# Minibinder mutations against a Thalassococcus GNAT acetyltransferase

The target was an acetyltransferase (GNAT) family protein from Thalassococcus.

Target sequence: MKQTCVDIAEEADLSAIAAMLATLNDLHARQIPSRFRSDVTVADLEGFLRDKLATGAQAVVYRTEGVARAYLLWLVDGRPGDVLRHPRKVATLDQIYVDPICRRRGVARRMIRFFEMQAQLAGCSEWVATHYAFNNASQSLLQGAGAASDFYRLAKRL

Starting binder: QDVDDMTMEEVMELMRKYLQQLEELANQYKAEDAAAASSSSDESRRRRRRAKARYNAKRGRIMRLFRRAFRALKRKMEED

Folding the sequences together gives this model.
Amino acid sequence: MKQTCVDIAEEADLSAIAAMLATLNDLHARQIPSRFRSDVTVADLEGFLRDKLATGAQAVVYRTEGVARAYLLWLVDGRPGDVLRHPRKVATLDQIYVDPICRRRGVARRMIRFFEMQAQLAGCSEWVATHYAFNNASQSLLQGAGAASDFYRLAKRL
Amino acid sequence: QDVDDMTMEEVMELMRKYLQQLEELANQYKAEDAAAASSSSDESRRRRRRAKARYNAKRGRIMRLFRRAFRALKRKMEED
Repeated sequence: MKQTCVDIAEEADLSAIAAMLATLNDLHARQIPSRFRSDVTVADLEGFLRDKLATGAQAVVYRTEGVARAYLLWLVDGRPGDVLRHPRKVATLDQIYVDPICRRRGVARRMIRFFEMQAQLAGCSEWVATHYAFNNASQSLLQGAGAASDFYRLAKRL
Repeated sequence: QDVDDMTMEEVMELMRKYLQQLEELANQYKAEDAAAASSSSDESRRRRRRAKARYNAKRGRIMRLFRRAFRALKRKMEED
């Protein structure tokens, strides 16, 4: 049924989400091996995800036939401000992944719309996401969802 | 209360309240856990485990209510 395709993640989804995160991590580890571990197990990632959810993160899933094929992990980040900056309540889109078999079907856009609704209900005034420069697919997806670039982080190895 | 009898606006307000409760609960737990992290005694570790269990139980109850409200919202959106 169409309304059951996108839902709030449940415990039963965690092993599928962890497998997708392992795939996402492998992409980063190939591109930046000095920063991303290549020896992480799915069990480690499941524990990592449980800890994120336990400390305030939320997850949206897309399922086909009861199996999670995509997920979006997000959290509320209260930024207190300082002498230079206003306080802000920001929703951070931390992770988004769609199984290749479900790509180009609007799945990520659908998950982002439900994320935006929840972020607004949580009192957030904006959402932010960060992706590594090599990840053109994430850049295109996020810009297509209406995000604009707002700062750049540069790095130099020593 | 039966979320199927609520209006879309009422369901959204309920979801707002659950999200606020979850945020407050997580902040309380993070503060408690951070304060306890300065000790490595067996008593401290047992106390942290019990606090985590209580937090997880409360979070689980709120999450079940939140998911129920979310599904009701989706059903109301499809009625249009």

Every structure here, and every gain, loss or lack of effect, is a computational estimate rather than a measurement.

## R59->F

R59->F was expected to hurt badly, so the starting binder remained the baseline. In the binder's second helix, R59 had rested against target L53 and hydrogen-bonded to its backbone. Phenylalanine touched target A54 instead. Its ring cannot donate that hydrogen bond, which may explain part of the loss.

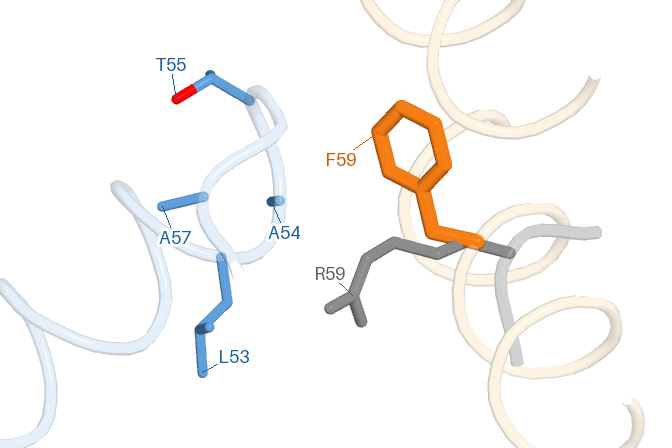
R59->F near target L53, A54, T55 and A57, with the old side chain gray, the new one orange and target residues blue. In every panel, a dashed line is a polar contact in that particular model; the description keeps to bonds found in a majority of the models.

## Y55->H

The modelled interaction got much weaker with Y55->H, and the mutant was dropped. Y55, also in the second helix, had lain against target A54 and hydrogen-bonded to its backbone. Histidine held no stable contact, and the binder shifted, losing the contacts of its R16 and L19 with target Q118, L121 and A122. That displacement probably mattered beyond the single lost bond.

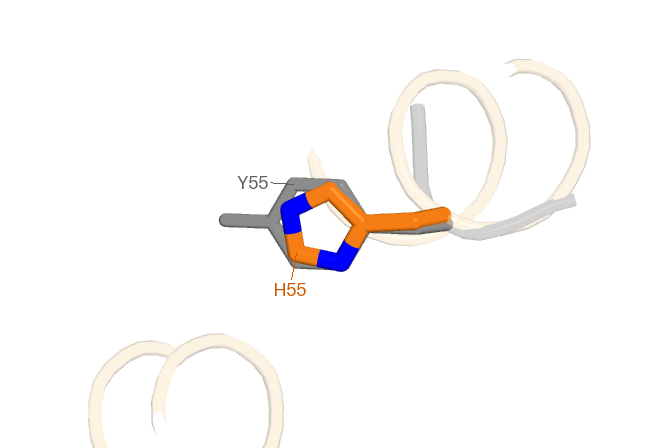
Y55->H, with the old binder laid onto the new pose and no target residue near enough to draw.

## R59->W

This mutant was plainly inferior by the score and was discarded. Tryptophan leaned against target G56, giving up both of arginine's interactions with target L53. With two aromatics faring poorly, this spot appeared to suit a flexible, polar side chain better than a rigid ring.

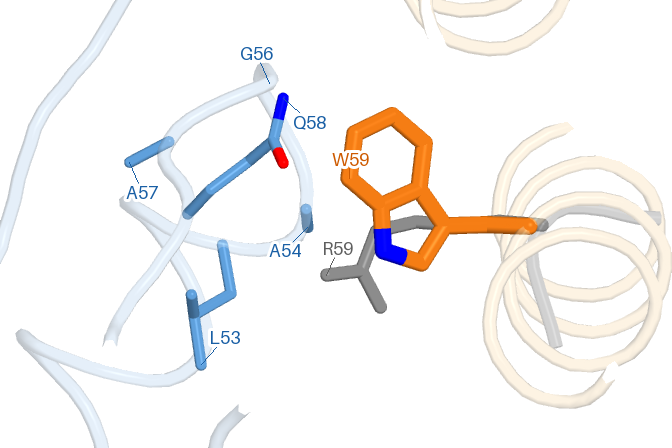
R59->W beside target L53, A54, G56, A57 and Q58.

## E78->R

E78->R was expected to reduce affinity sharply and was not kept. E78, near the binder's C-terminus, had touched target Q3. With arginine, the binder could not be placed reliably. Added positive charge on an already basic helix may have been unfavorable, but one modest contact does not explain so large an effect.

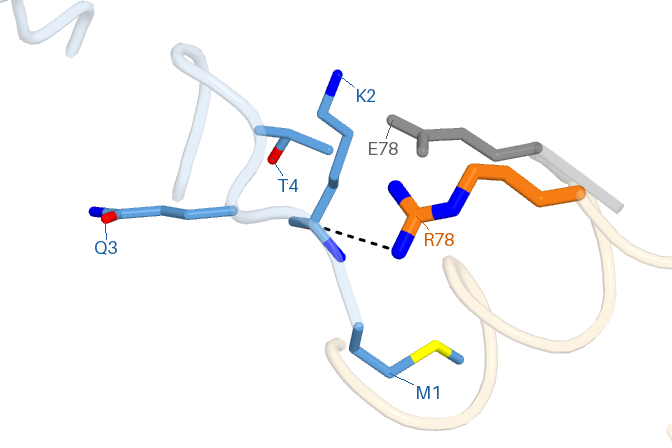
E78->R near target M1, K2, Q3 and T4.

## E23->R

The score fell steeply with E23->R, leaving the baseline unchanged. E23, in the binder's first helix, had formed a salt bridge with target K89, and the mutant had no trustworthy binding pose. Repulsion between arginine and that lysine is a plausible cause.

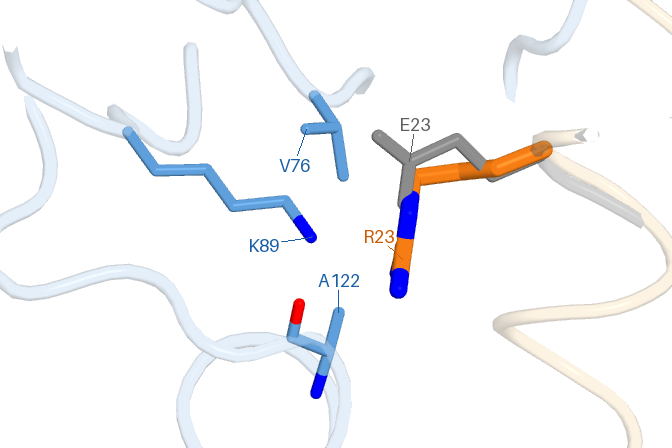
E23->R laid onto the earlier design's pose, near target V76, K89 and A122.

## F66->Q

F66->Q was expected to enhance affinity and became the new baseline. In the second helix, F66 had sat against target I8 and Q118. Glutamine kept the I8 contact and added a hydrogen bond to target Q58. Elsewhere, binder M15 and F70 now reached target Q118, and binder L19 reached target W74.

The site was partly polar, so an amide probably suited it better than a ring with no hydrogen-bonding groups. The slimmer side chain may also have let its neighbors settle closer.

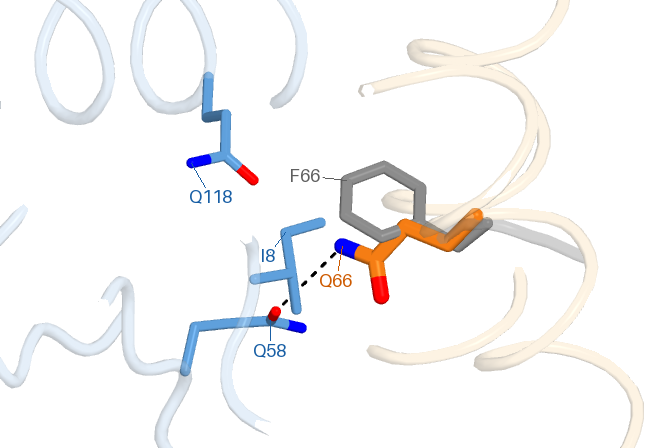
F66->Q among target I8, Q58 and Q118.

## R71->K

R71->K made little predicted difference, so arginine stayed. From the second helix, R71 had formed salt bridges with target D7 and E10, while lying near the like-charged target R63. Lysine only grazed the two acids, but binder K74 picked up a salt bridge with D7. That bridge, and perhaps less repulsion from R63, could have offset the loss.

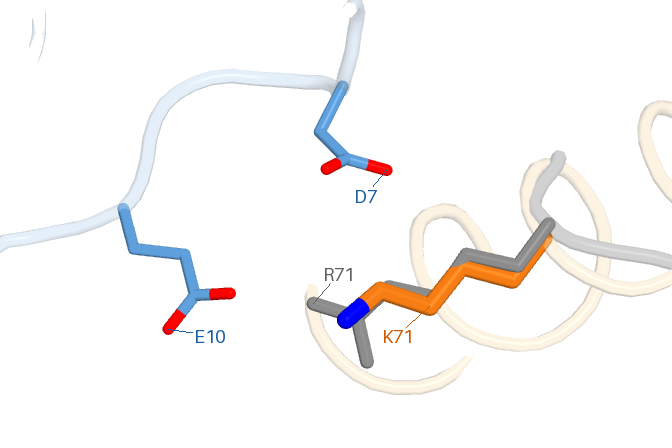
R71->K facing target D7 and E10.

## Y55->H with Q66 present

On this baseline, Y55->H was expected to help, and it was carried forward. Histidine preserved both the contact with target A54 and the hydrogen bond to its backbone. In the first helix, binder A26 gained a contact with target T55, and binder Y29 with A54 and T55, although a few contacts with target Q118 and V6 disappeared.

The smaller ring may have let the first helix approach more closely. The same mutation had displaced the binder when position 66 was phenylalanine, so its value evidently depended on the background.

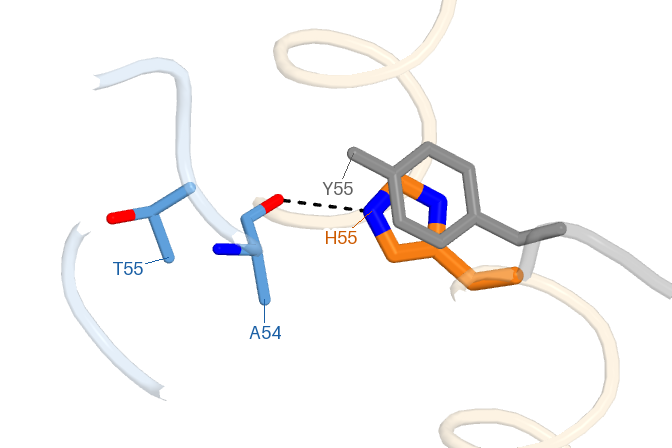
Y55->H beside target A54 and T55.

## M12->K

The score was essentially level with M12->K, which was not adopted. In the first helix, lysine lay against target L121 just as methionine had. Its hydrocarbon stem could presumably cover the leucine while the charged tip stayed in water.

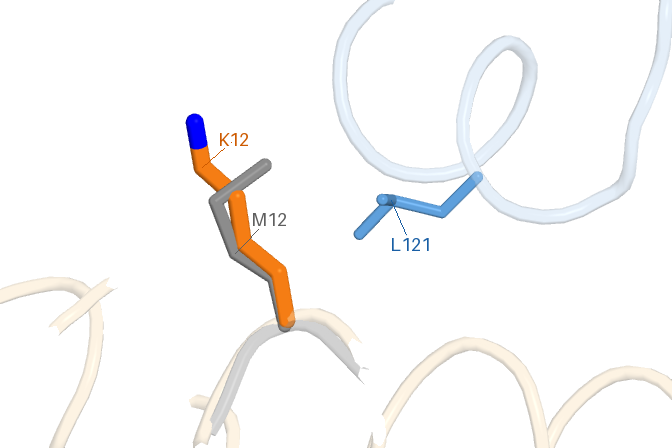
M12->K next to target L121.

## R50->E

Reversing this charge in the binder's second helix was predicted to be neutral, and the baseline stood. Neither arginine nor glutamate made a lasting contact with the target, which probably explains the indifference.

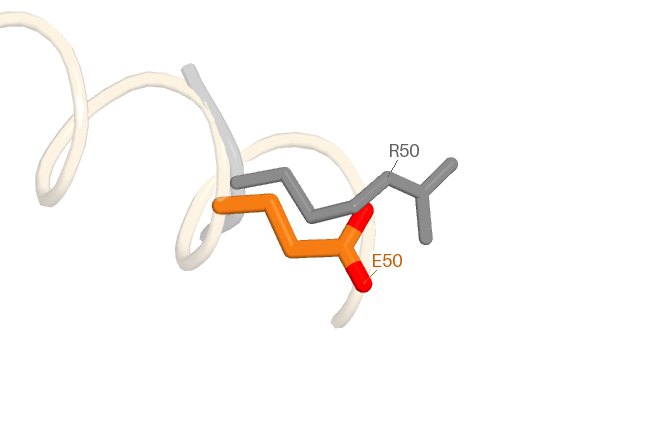
R50->E, with no target residue within drawing range.

## K52->F

K52->F left the modelled interaction about as strong as before and was set aside. The second-helix lysine had formed a salt bridge with target D51, whereas phenylalanine rested against target R50 and A54. Binder R67 also gained a salt bridge with target E10. The new contacts seemed to balance the lost one.

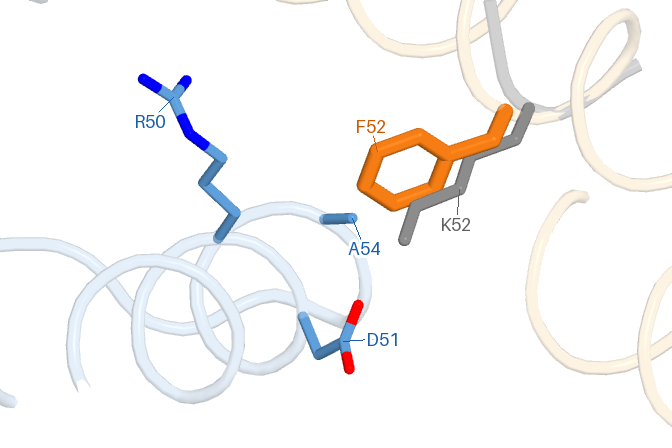
K52->F near target R50, D51 and A54.

## A35->E

No real change in affinity was expected from A35->E, so alanine remained. This first-helix position did not engage the target with either residue, and the added charge had no apparent partner there.

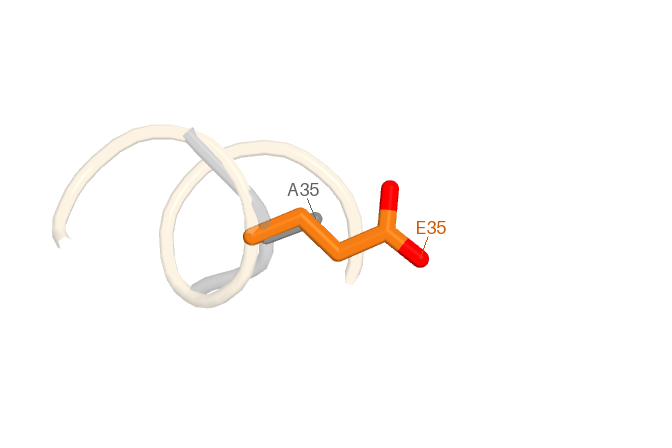
A35->E, with no target residue close enough to show.

## E23->Q

E23->Q scored about the same as the baseline and was not retained. Glutamine gave up the salt bridge with target K89 and only brushed target V76. The bridge was therefore apparently dispensable here. Arginine's earlier penalty more likely came from its positive charge or bulk, though it was tested on a different baseline.

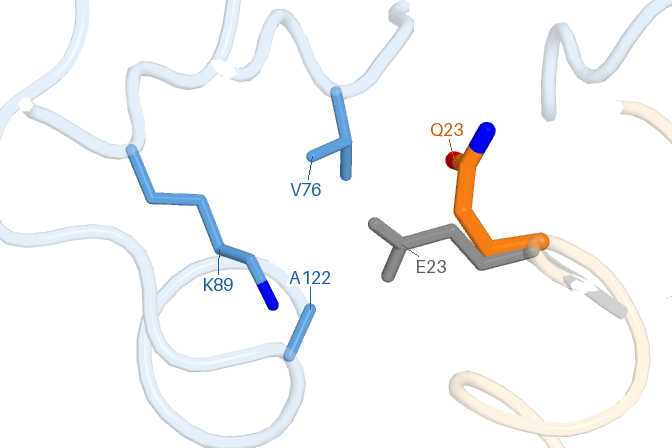
E23->Q near target V76, K89 and A122.

## R16->M

R16->M was expected neither to help nor to hurt, and the baseline held. Both side chains reached from the first helix to target L121. Arginine's aliphatic portion probably already supplied the nonpolar contact that methionine offered.

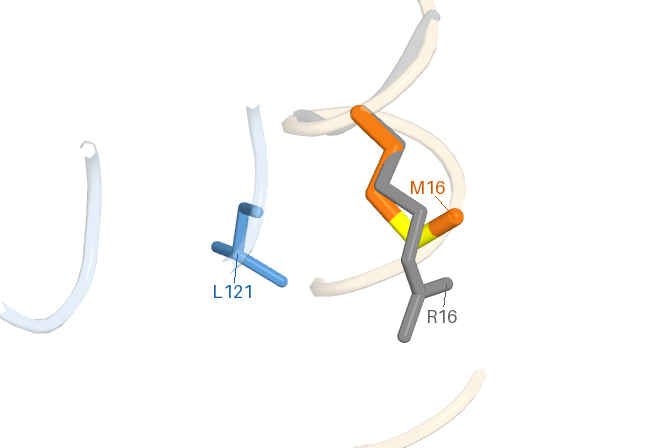
R16->M alongside target L121.

## R71->P

The modelled interaction got plainly weaker with R71->P, which was rejected. Proline lost the salt bridges with target D7 and E10. Binder R67 also lost its hydrogen bond to the backbone of target A9, and binder F70 and M15 lost contact with target M117 and L121, respectively.

Since lysine had been tolerated while scarcely reaching the acids, the missing bridges were unlikely to be the whole cause. Proline lacks a backbone NH and probably distorted the helix.

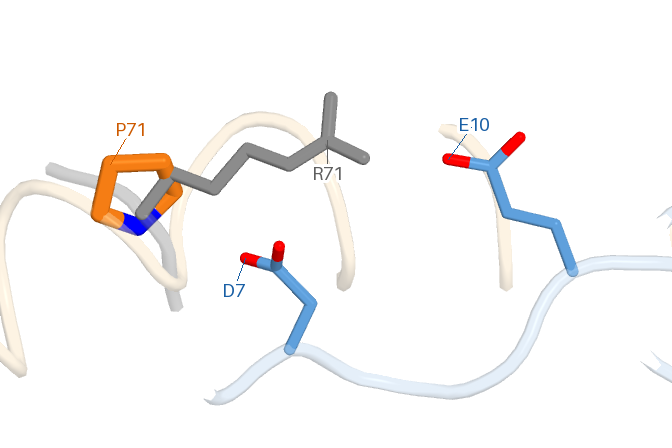
R71->P opposite target D7 and E10.

## K74->V

Predicted affinity hardly moved with K74->V, and lysine was kept. Late in the second helix, K74 had touched target F114 and hydrogen-bonded to the backbone of target V6. Valine retained only the F114 contact, while binder F70 traded target M117 for V6. Rearranged nonpolar contacts may have made up for the bond.

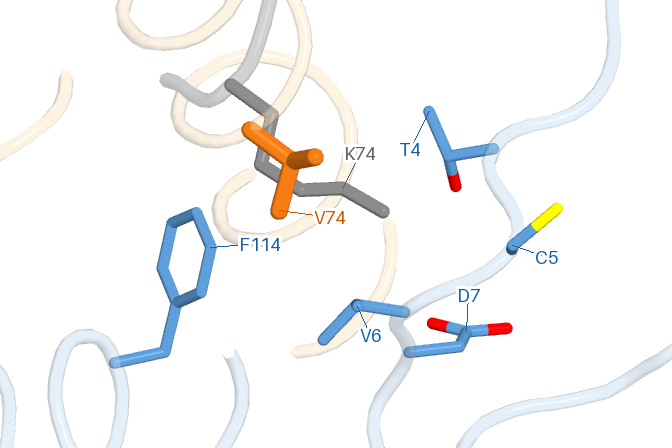
K74->V near target T4, C5, V6, D7 and F114.

## Y29->F

Y29->F was comparable by the score and did not replace the baseline. Both rings lay against target A54 and T55 from the first helix, suggesting that tyrosine's hydroxyl contributed little.

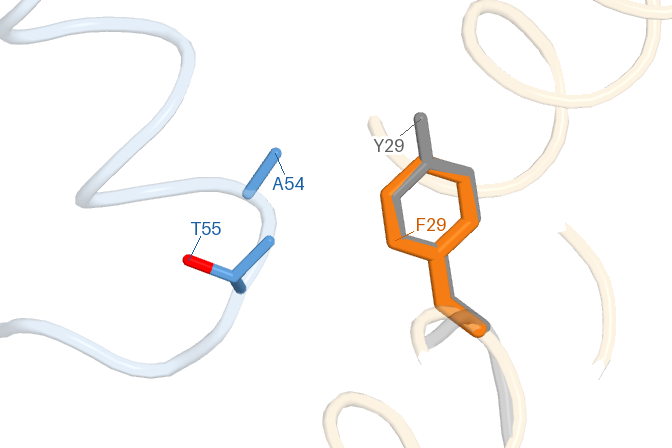
Y29->F against target A54 and T55.

## R16->E

R16->E had no appreciable effect on the modelled interaction, so arginine stayed. Glutamate still touched target L121. Positive, neutral and negative residues had now performed alike here, consistent with a contact made by the side chain's carbon stem.

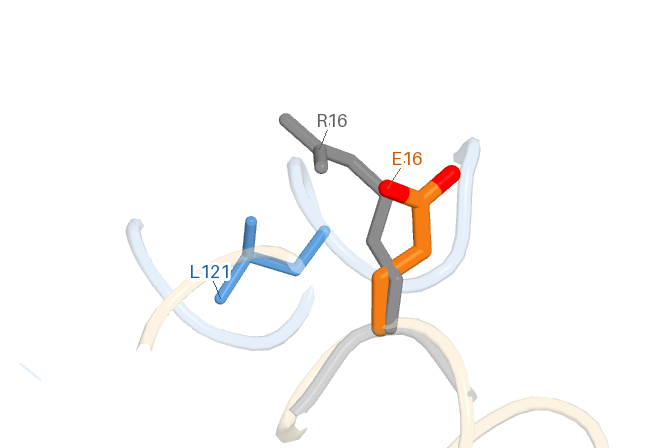
R16->E next to target L121.

## R67->K

This mutation was expected to leave affinity roughly unchanged and was not taken up. In the second helix, lysine kept arginine's contacts with target I8 and E10 but lost the hydrogen bond to the backbone of target A9. Binder M15 and F70 regained target Q118, possibly compensating.

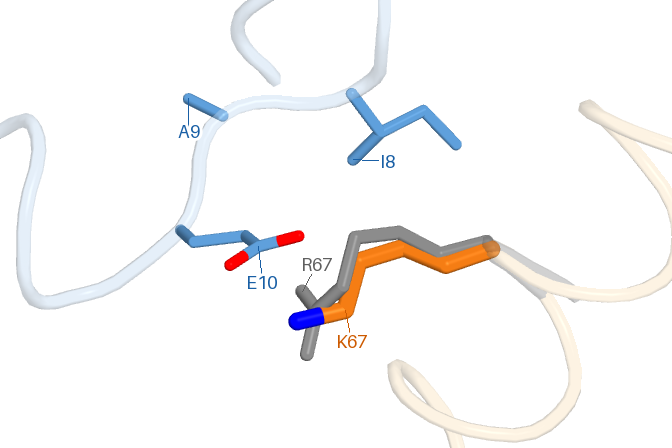
R67->K beside target I8, A9 and E10.

## The final design

The best design carried F66->Q and Y55->H. It was superior to the starting binder by the score, and its interface was predicted with confidence.

Final binder: QDVDDMTMEEVMELMRKYLQQLEELANQYKAEDAAAASSSSDESRRRRRRAKARHNAKRGRIMRLQRRAFRALKRKMEED

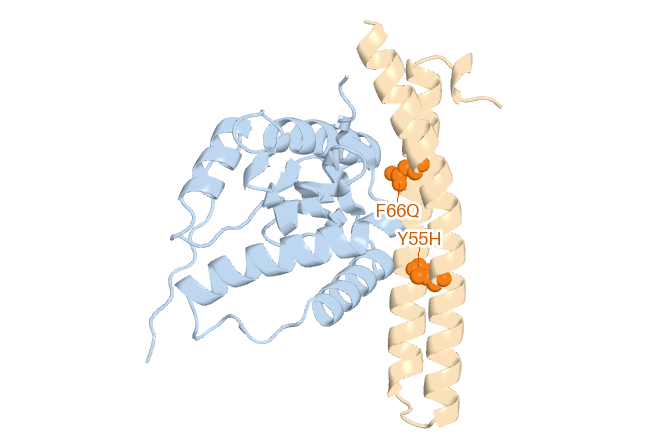
The whole final complex, with the target pale blue, the binder pale orange and the side chains that differ from the start as orange spheres.

## What this target wants from a binder

The predictions favored nonpolar coverage of target I8, W74, F114, M117 and L121, supplied largely by binder M15, L19, F70 and L73. Those residues were never mutated, so their importance is inferred from contacts alone. Binder positions 12 and 16, also against L121, accepted long side chains of differing charge.

Around that patch, the models preferred glutamine at binder position 66, where it could touch target I8 and hydrogen-bond to Q58. Near target L53 to T55, they favored arginine at 59, either tyrosine or phenylalanine at 29, and histidine at 55, but only with Q66 in place.

Individual polar contacts from binder positions 23, 52, 67, 71 and 74 appeared replaceable: glutamate or glutamine served at 23, lysine or phenylalanine at 52, arginine or lysine at 67 and 71, and lysine or valine at 74. The predictions argued against aromatics at 59, proline at 71, arginine at 23 facing target K89 and, for less clear reasons, arginine at 78.